The target is a response regulator from Bacteroidales, or possibly one domain of it: MSSSGYILIVDDSVTNQVLLESILEEEGYKTITVSNIKEAWLRIEKERPRLILLDLLMPNTTGVEFLQEFMASSFAKHIPVFVVSAANTSYYKEKCKALGVNEFFPKPVDIKYLISRVKQVLSNQ

The starting design is a 66-residue minibinder: DKKEEFVEAFKKFMEYLKNSKLSPKEKQRLLRRFLRLFRAYLRELFDDETIDEIIEELKKIMAEFA

Here is the predicted structure of the unmutated complex.
């Protein structure tokens, strides 16, 4: 029986939202999708997700800003973050590494690899 | 404009599916689930007439990838 809880998807692209939801729900995980960092914080503060999938490139505010705030928060100790982003330059990879992100998945995402990493991370909870 | 956003999203999904290393059976399952969720998104934003128009565009896109 799978654990309760949900995976939070933070991405403003309809394609990626539906793709990630489809992939994860096919594996039996509950998902909640938000399109901006304000809604991301509302969800995290209301009920901690088991995992965050974060896109770095969103209008109005970059996912890097969210990541900086999140990694400085007490939540970061308990909630893993996977970055899934088209921002696949050395700059963004190095910035994520410096902020403590362990997993970076360039778009287009390798579905089988993403699922395997999600399963490994969530099995340790 | 919003209608066009969804048509473009589906085009990107079909391109992703074409280039993926998924088996035919895995592709069929993912397409079916994607369409179900996609349709739910459309129902929250558009009336039935607009949804019908979008569906006709999706059929054209799927025919291109056949």
């Amino acid at each position: 029986m799978s654990s309760s809880g949900y995976i939070l998807i933070v991405d403003d692209s309809v394609t990626n939202q539906v793709l990630l939801e489809s992939i994860l729900e096919e594996e039996g995980y509950k998902t909640i999708t938000v399109s901006n960092i304000k809604e991301a914080w509302l969800r995290i503060e209301k009920e901690r997700p088991r995992l965050i999938l974060l896109d770095l490139l969103m209008p109005n505010t970059t996912g890097v800003e969210f990541l900086q705030e999140f990694m400085a928060s007490s939540f970061a100790k308990h909630i893993p973050v996977f970055v899934v982003s088209a921002a696949n330059t050395s700059y963004y990879k190095e910035k994520c590494k410096a902020l403590g992100v362990n997993e970076f998945f360039p778009k287009p995402v390798d579905i089988k690899y993403l699922i395997s990493r999600v399963k490994q991370v969530l099995s340790n909870q | 404009d919003k209608k066009e956003e969804f048509v473009e999203a589906f085009k990107k999904f079909m391109e992703y599916l074409k280039n993926s290393k998924l088996s035919p059976k895995e592709k069929q399952r993912l397409l079916r689930r994607f369409l179900r969720l996609f349709r739910a998104y459309l129902r929250e934003l558009f009336d039935d007439e607009t949804i019908d128009e979008i569906i006709e565009e999706l059929k054209k896109i799927m025919a291109e990838f056949a």

The site centres on a target helix bearing Val14, Thr15, Val18, Leu19 and Ser22, edged by the acidic Glu21, Glu25 and Glu26. Nearby lie Pro108 and Val109 in a loop, then Ile111 and Lys112. The binder covers this surface with two helices. All structures and changes in binding here are computed, not measured.

Each candidate alters the running best, initially the starting design. Changes are always to the binder, and target residues are identified as such.

## Position 41

Does changing Tyr41 to Asp exceed, retain or fall short of the running best's predicted binding? It falls short. Tyr41, on the second helix, rests on target Val18 and Glu21 and hydrogen-bonds to the latter. The Asp candidate has no reliable placement, perhaps because it trades that ring for a negative charge near a glutamate.

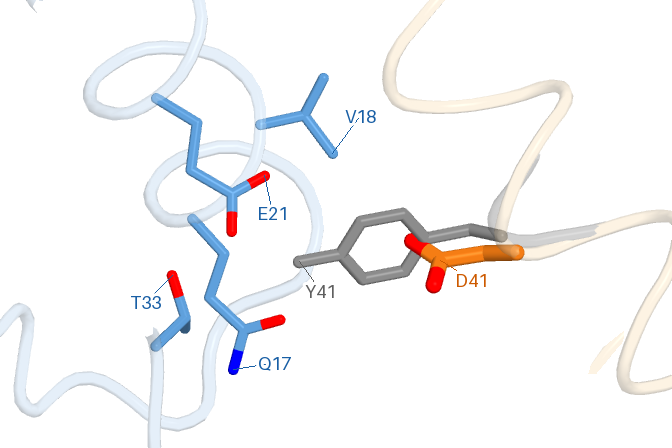
Tyr41 to Asp, overlaid on the earlier pose near target Val18 and Glu21, with the old side chain gray, the new one orange and target residues blue. Dashes in these pictures mark polar contacts in a single prediction; only those that persist from model to model count as bonds in the text.

## Position 5

Could you tell me whether Glu5 to Lys improves predicted affinity? No, it drops. Glu5, on the first helix, only grazes target Val14, and with Lys the model cannot settle on a pose. So faint a contact does not explain the loss.

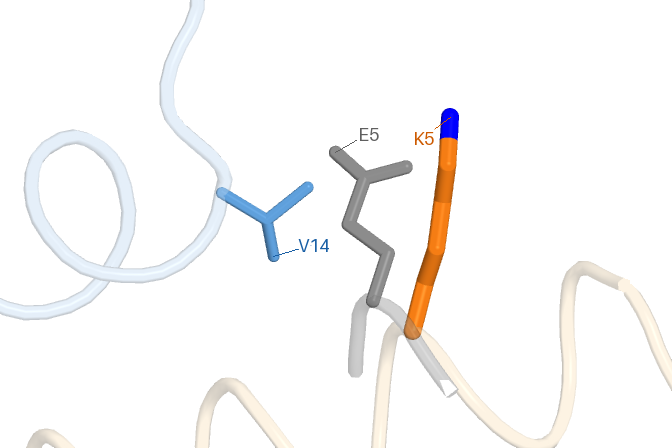
Glu5 to Lys beside target Val14.

## Position 37

Up, down or flat: where does Leu37 to Val send modelled binding? Sharply up. Leu37, on the second helix, lies against target Glu21 and Ser22; Val keeps both and adds Val18. Binder Phe38 also reaches target Val18, while binder Leu30 moves from target Ser22 to Leu19. The shorter side chain probably lets the helix seat better on this hydrophobic patch. This candidate becomes the running best.

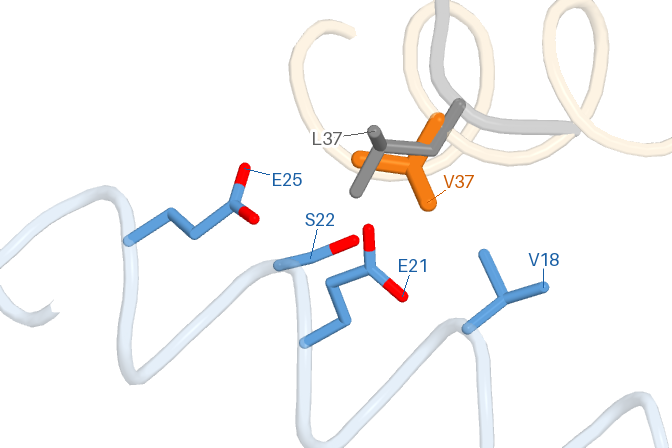
Leu37 to Val among target Val18, Glu21 and Ser22.

## Positions 26 and 41

What is the impact of Glu26 to Pro with Tyr41 to Leu? Predicted binding strength decreases greatly, and no dependable pose emerges. Binder Glu26 can no longer form its salt bridge with target Lys112, nor position 41 its hydrogen bond to target Glu21. Proline may also distort the second helix, but the two effects cannot be separated.

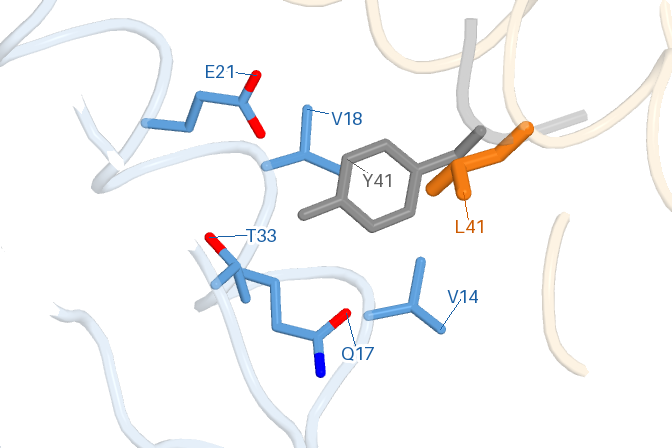
Tyr41 to Leu near target Gln17, Val18 and Glu21.

## Position 37 again

Does Val37 to Tyr reduce predicted binding? Yes, severely. Val nestles among target Val18, Glu21 and Ser22, whereas the Tyr candidate cannot be placed with confidence. Together with the Leu result, this suggests there is little room here.

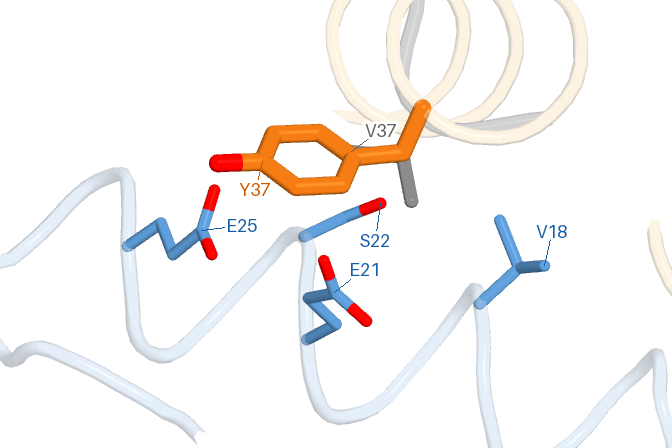
Val37 to Tyr, overlaid on the earlier pose by target Val18, Glu21 and Ser22.

## Positions 9 and 12

Would Ala9 to Thr with Lys12 to Ser be expected to bind less well than the running best? Yes, far less well. On the first helix, Ala9 touches target Val14 and Thr15, hydrogen-bonding to Thr15 through its backbone, and Lys12 also leans on Thr15. The pose now shifts: Thr9 meets target Thr15 and Leu19 without that bond, and Ser12 merely brushes the Pro108 region. Either change could be responsible.

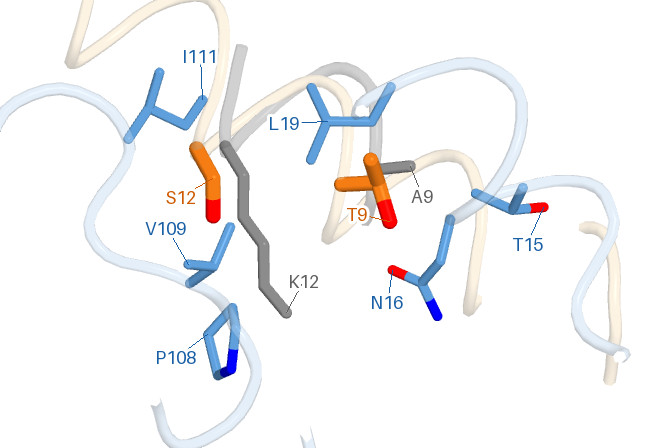
Ala9 to Thr and Lys12 to Ser, with the old binder overlaid on the new pose, near target Thr15, Leu19 and Pro108.

## Positions 13 and 34

How does Phe13 to Asn with Phe34 to Tyr compare with the running best? Its predicted binding falls far short, with no trustworthy pose. Both original rings contact target Leu19, and Phe34 also covers Val18. Polar groups probably suit this greasy surface poorly, though neither change is isolated.

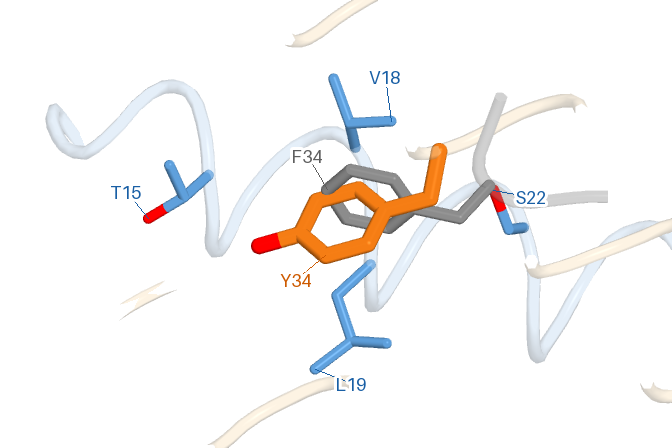
Phe34 to Tyr beside target Val18 and Leu19.

## Positions 9 and 16

Might Ala9 to Tyr with Tyr16 to Gln improve computed affinity? No, it drops. Tyr9 keeps target Thr15 but loses Val14 and the backbone hydrogen bond. Gln16, further along the first helix, preserves Tyr16's hydrogen bond to the target Val109 backbone and its Pro108 contact, but gives up Leu19 and Ile111. Lost packing at either position could account for the drop.

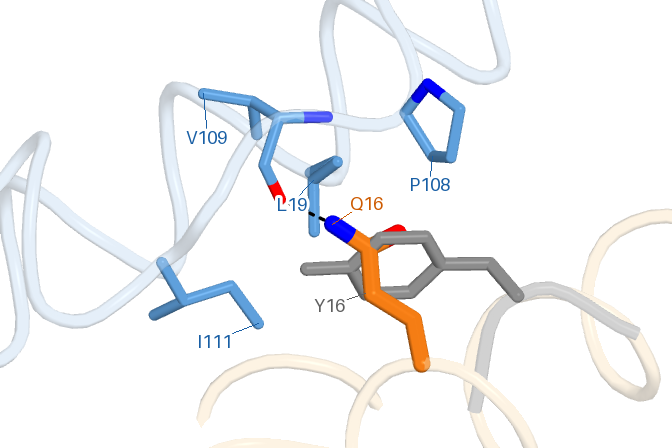
Tyr16 to Gln among target Leu19, Pro108, Val109 and Ile111.

## Position 16

Is predicted binding up, down or flat with Tyr16 to Phe alone? About flat. Phe gives up the hydrogen bond to target Val109 but packs against that residue, while keeping Leu19, Pro108 and Ile111. The hydroxyl therefore seems dispensable. The running best keeps Tyr for now.

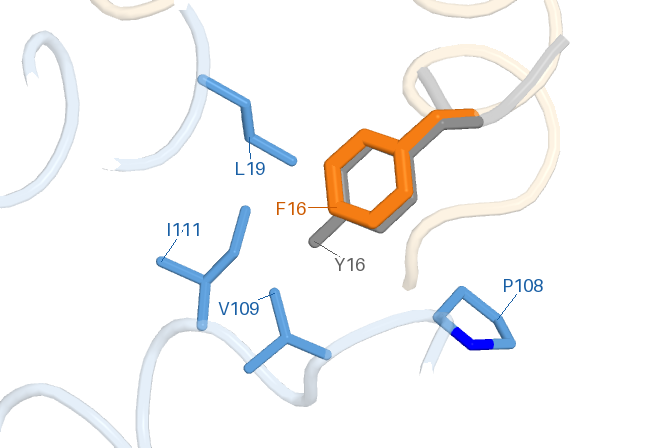
Tyr16 to Phe among target Leu19, Pro108, Val109 and Ile111.

## Position 34

What does Phe34 to Leu do to modelled binding strength? It decreases it greatly. Phe, on the second helix, spans target Val18 and Leu19, but Leu reaches only Val18, and binder Ala9 loses its hydrogen bond to target Thr15. Being hydrophobic is apparently not enough without the ring's breadth.

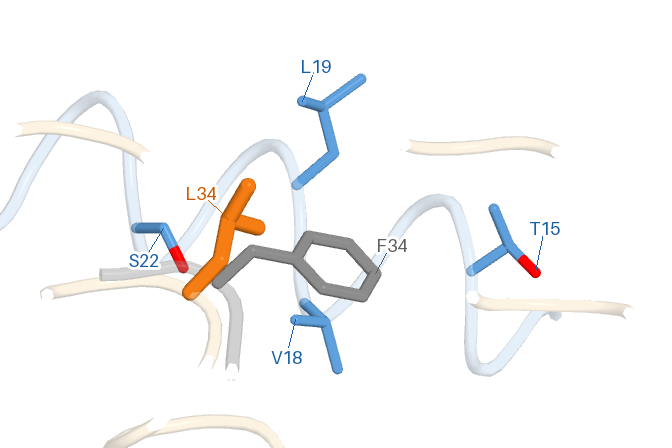
Phe34 to Leu beside target Val18 and Leu19.

## Position 9

Does Ala9 to Leu reduce predicted binding? Yes, by a wide margin. Leu still touches target Val14 and Thr15, but the backbone hydrogen bond disappears, as it does with Thr and Tyr. Ala may allow the close approach that bond needs, although bulk alone cannot explain why the Tyr-containing candidate suffers less.

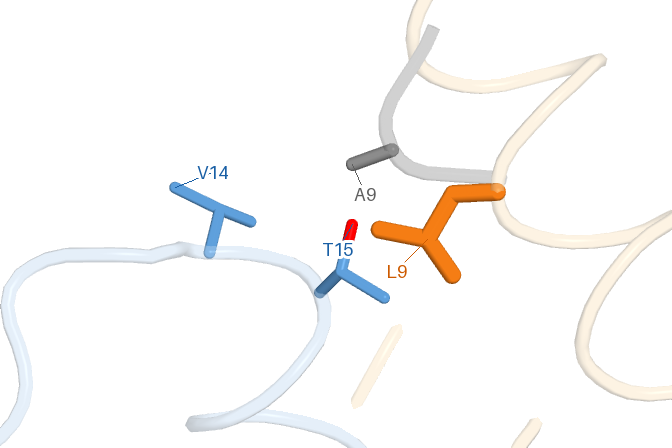
Ala9 to Leu against target Val14 and Thr15.

## Position 30

Would Leu30 to Met be expected to bind less well than the running best? Yes, less well. Leu30, on the second helix, contacts target Leu19, while the longer, more flexible Met reaches Ile23 and Ile111 instead. Those contacts seemingly fail to compensate.

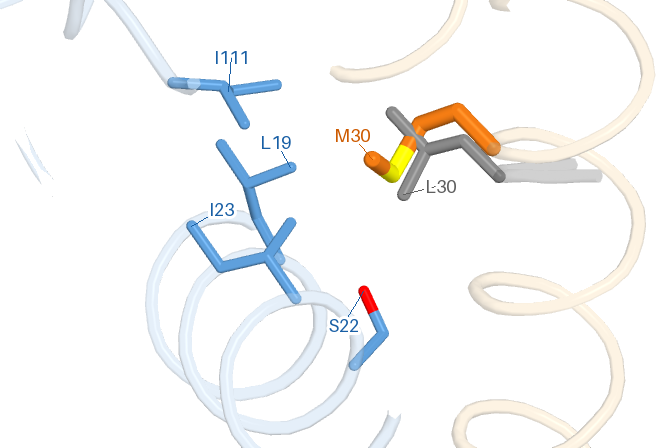
Leu30 to Met among target Leu19, Ile23 and Ile111.

## Position 34 again

Does Phe34 to Gln retain, exceed or fall short of the running best's computed binding? It falls far short, and the binder's placement becomes uncertain. A polar amide is presumably a poor substitute for the ring covering target Val18 and Leu19.

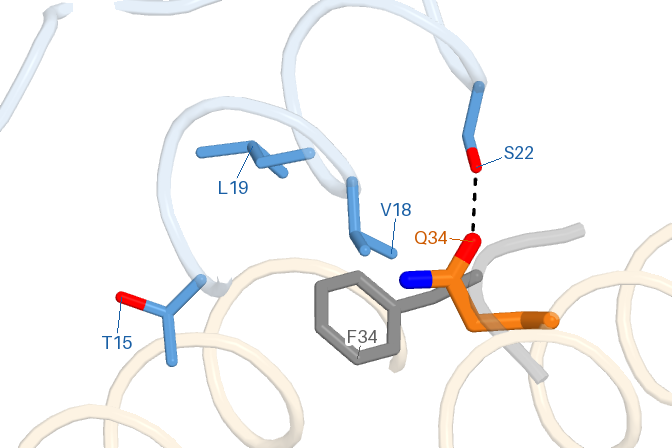
Phe34 to Gln near target Val18 and Leu19.

## Positions 16 and 40

Could you say whether Tyr16 to Phe with Ala40 to Arg improves predicted affinity? Yes, it improves. Phe16 again trades a hydrogen bond for packing on target Val109. Ala40, on the second helix, has no steady target contact, but Arg forms a salt bridge with target Glu25. Since Phe16 alone is neutral, Arg40 probably supplies the gain. Both changes enter the running best.

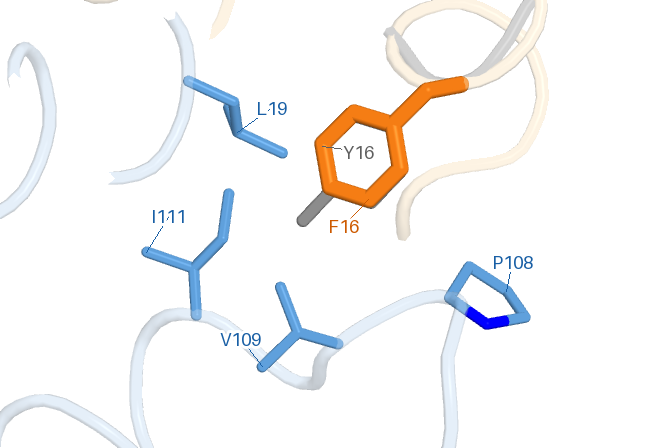
Tyr16 to Phe beside target Leu19, Pro108, Val109 and Ile111.

## Position 33

Does Arg33 to Leu move modelled binding up, down or not at all? Up. Arg33, on the second helix, touches target Ser22 and makes a salt bridge with target Glu26; Leu keeps only packing against that glutamate. The contacts do not explain the improvement, but this candidate becomes the running best.

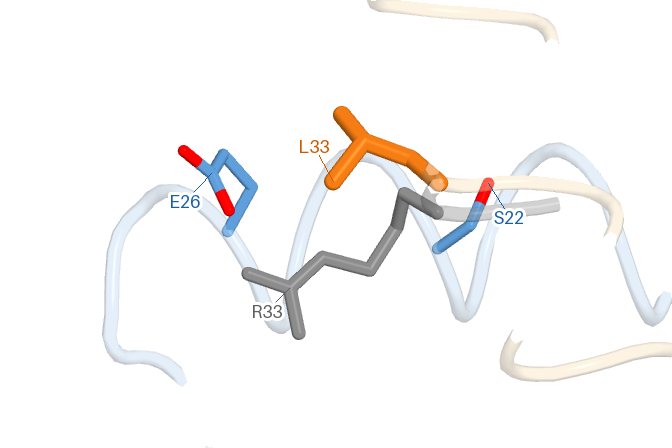
Arg33 to Leu by target Ser22 and Glu26.

## Positions 22 and 40

How do Leu22 to Phe and Arg40 to Tyr together affect predicted binding strength? It decreases steeply, leaving no convincing pose. Leu22, in the binder's loop, scarcely meets target Lys112, while Arg40 by now pairs with both target Glu21 and Glu25. Removing that positive charge is a plausible cause, though Phe22 may contribute.

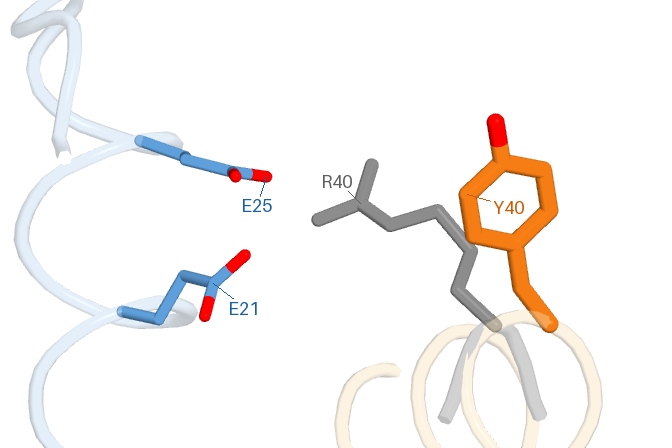
Arg40 to Tyr, overlaid on the earlier pose near target Glu21 and Glu25.

## Position 5 again

Does Glu5 to Gln reduce computed binding? No, binding holds about level. Glu5 now rests on target Val14, and the similarly shaped Gln does likewise, so the negative charge appears unnecessary. The running best keeps Glu.

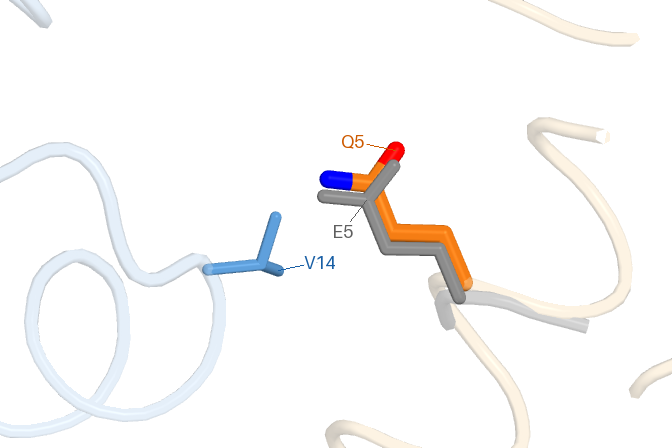
Glu5 to Gln beside target Val14.

## Positions 33 and 34

Would Leu33 to Ile with Phe34 to Ile be expected to bind less well than the running best? Yes, much less well. Ile33 keeps target Glu26 and adds Ser22, but Ile34 leaves target Val18 and Leu19 for Ser22, and binder Ala9 loses its hydrogen bond. This echoes the Leu34 result, although Ile33 may share the blame.

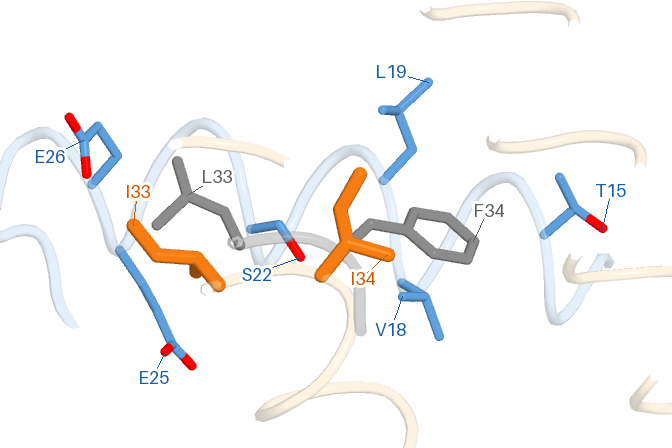
Leu33 to Ile and Phe34 to Ile near target Val18, Leu19, Ser22 and Glu26.

## The resulting design

The best design overall carries Tyr16 to Phe, Arg33 to Leu, Leu37 to Val and Ala40 to Arg: DKKEEFVEAFKKFMEFLKNSKLSPKEKQRLLRLFLRVFRRYLRELFDDETIDEIIEELKKIMAEFA

It is predicted to bind far better than the starting design, with a confidently modelled interface.

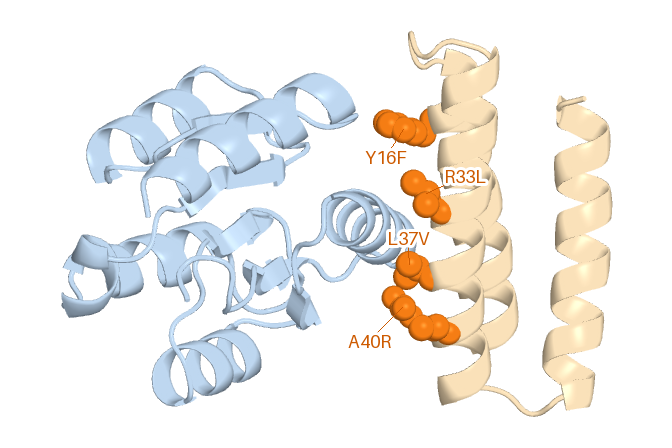
The final complex, with the target pale blue, the binder pale orange and side chains that differ from the start as orange spheres.

## What this target wants

The predictions favor close hydrophobic coverage of target Val18 and Leu19, with binder Phe34 across both, a compact Val at 37 and Leu at 30. On the first helix, they favor a small Ala9 against target Val14 and Thr15, and either Phe or Tyr at 16 beside target Pro108 and Ile111.

At the acidic rim, they favor Arg40 facing target Glu21 and Glu25, and Tyr41 hydrogen-bonded to Glu21. Not every salt bridge is needed: Leu outperforms Arg at 33, and in the final model binder Arg29 pairs with target Glu26.

The changes to avoid, on these predictions, are smaller or polar replacements for Phe34, larger residues at 9 or 37, Met at 30, Asp at 41 and Lys at 5.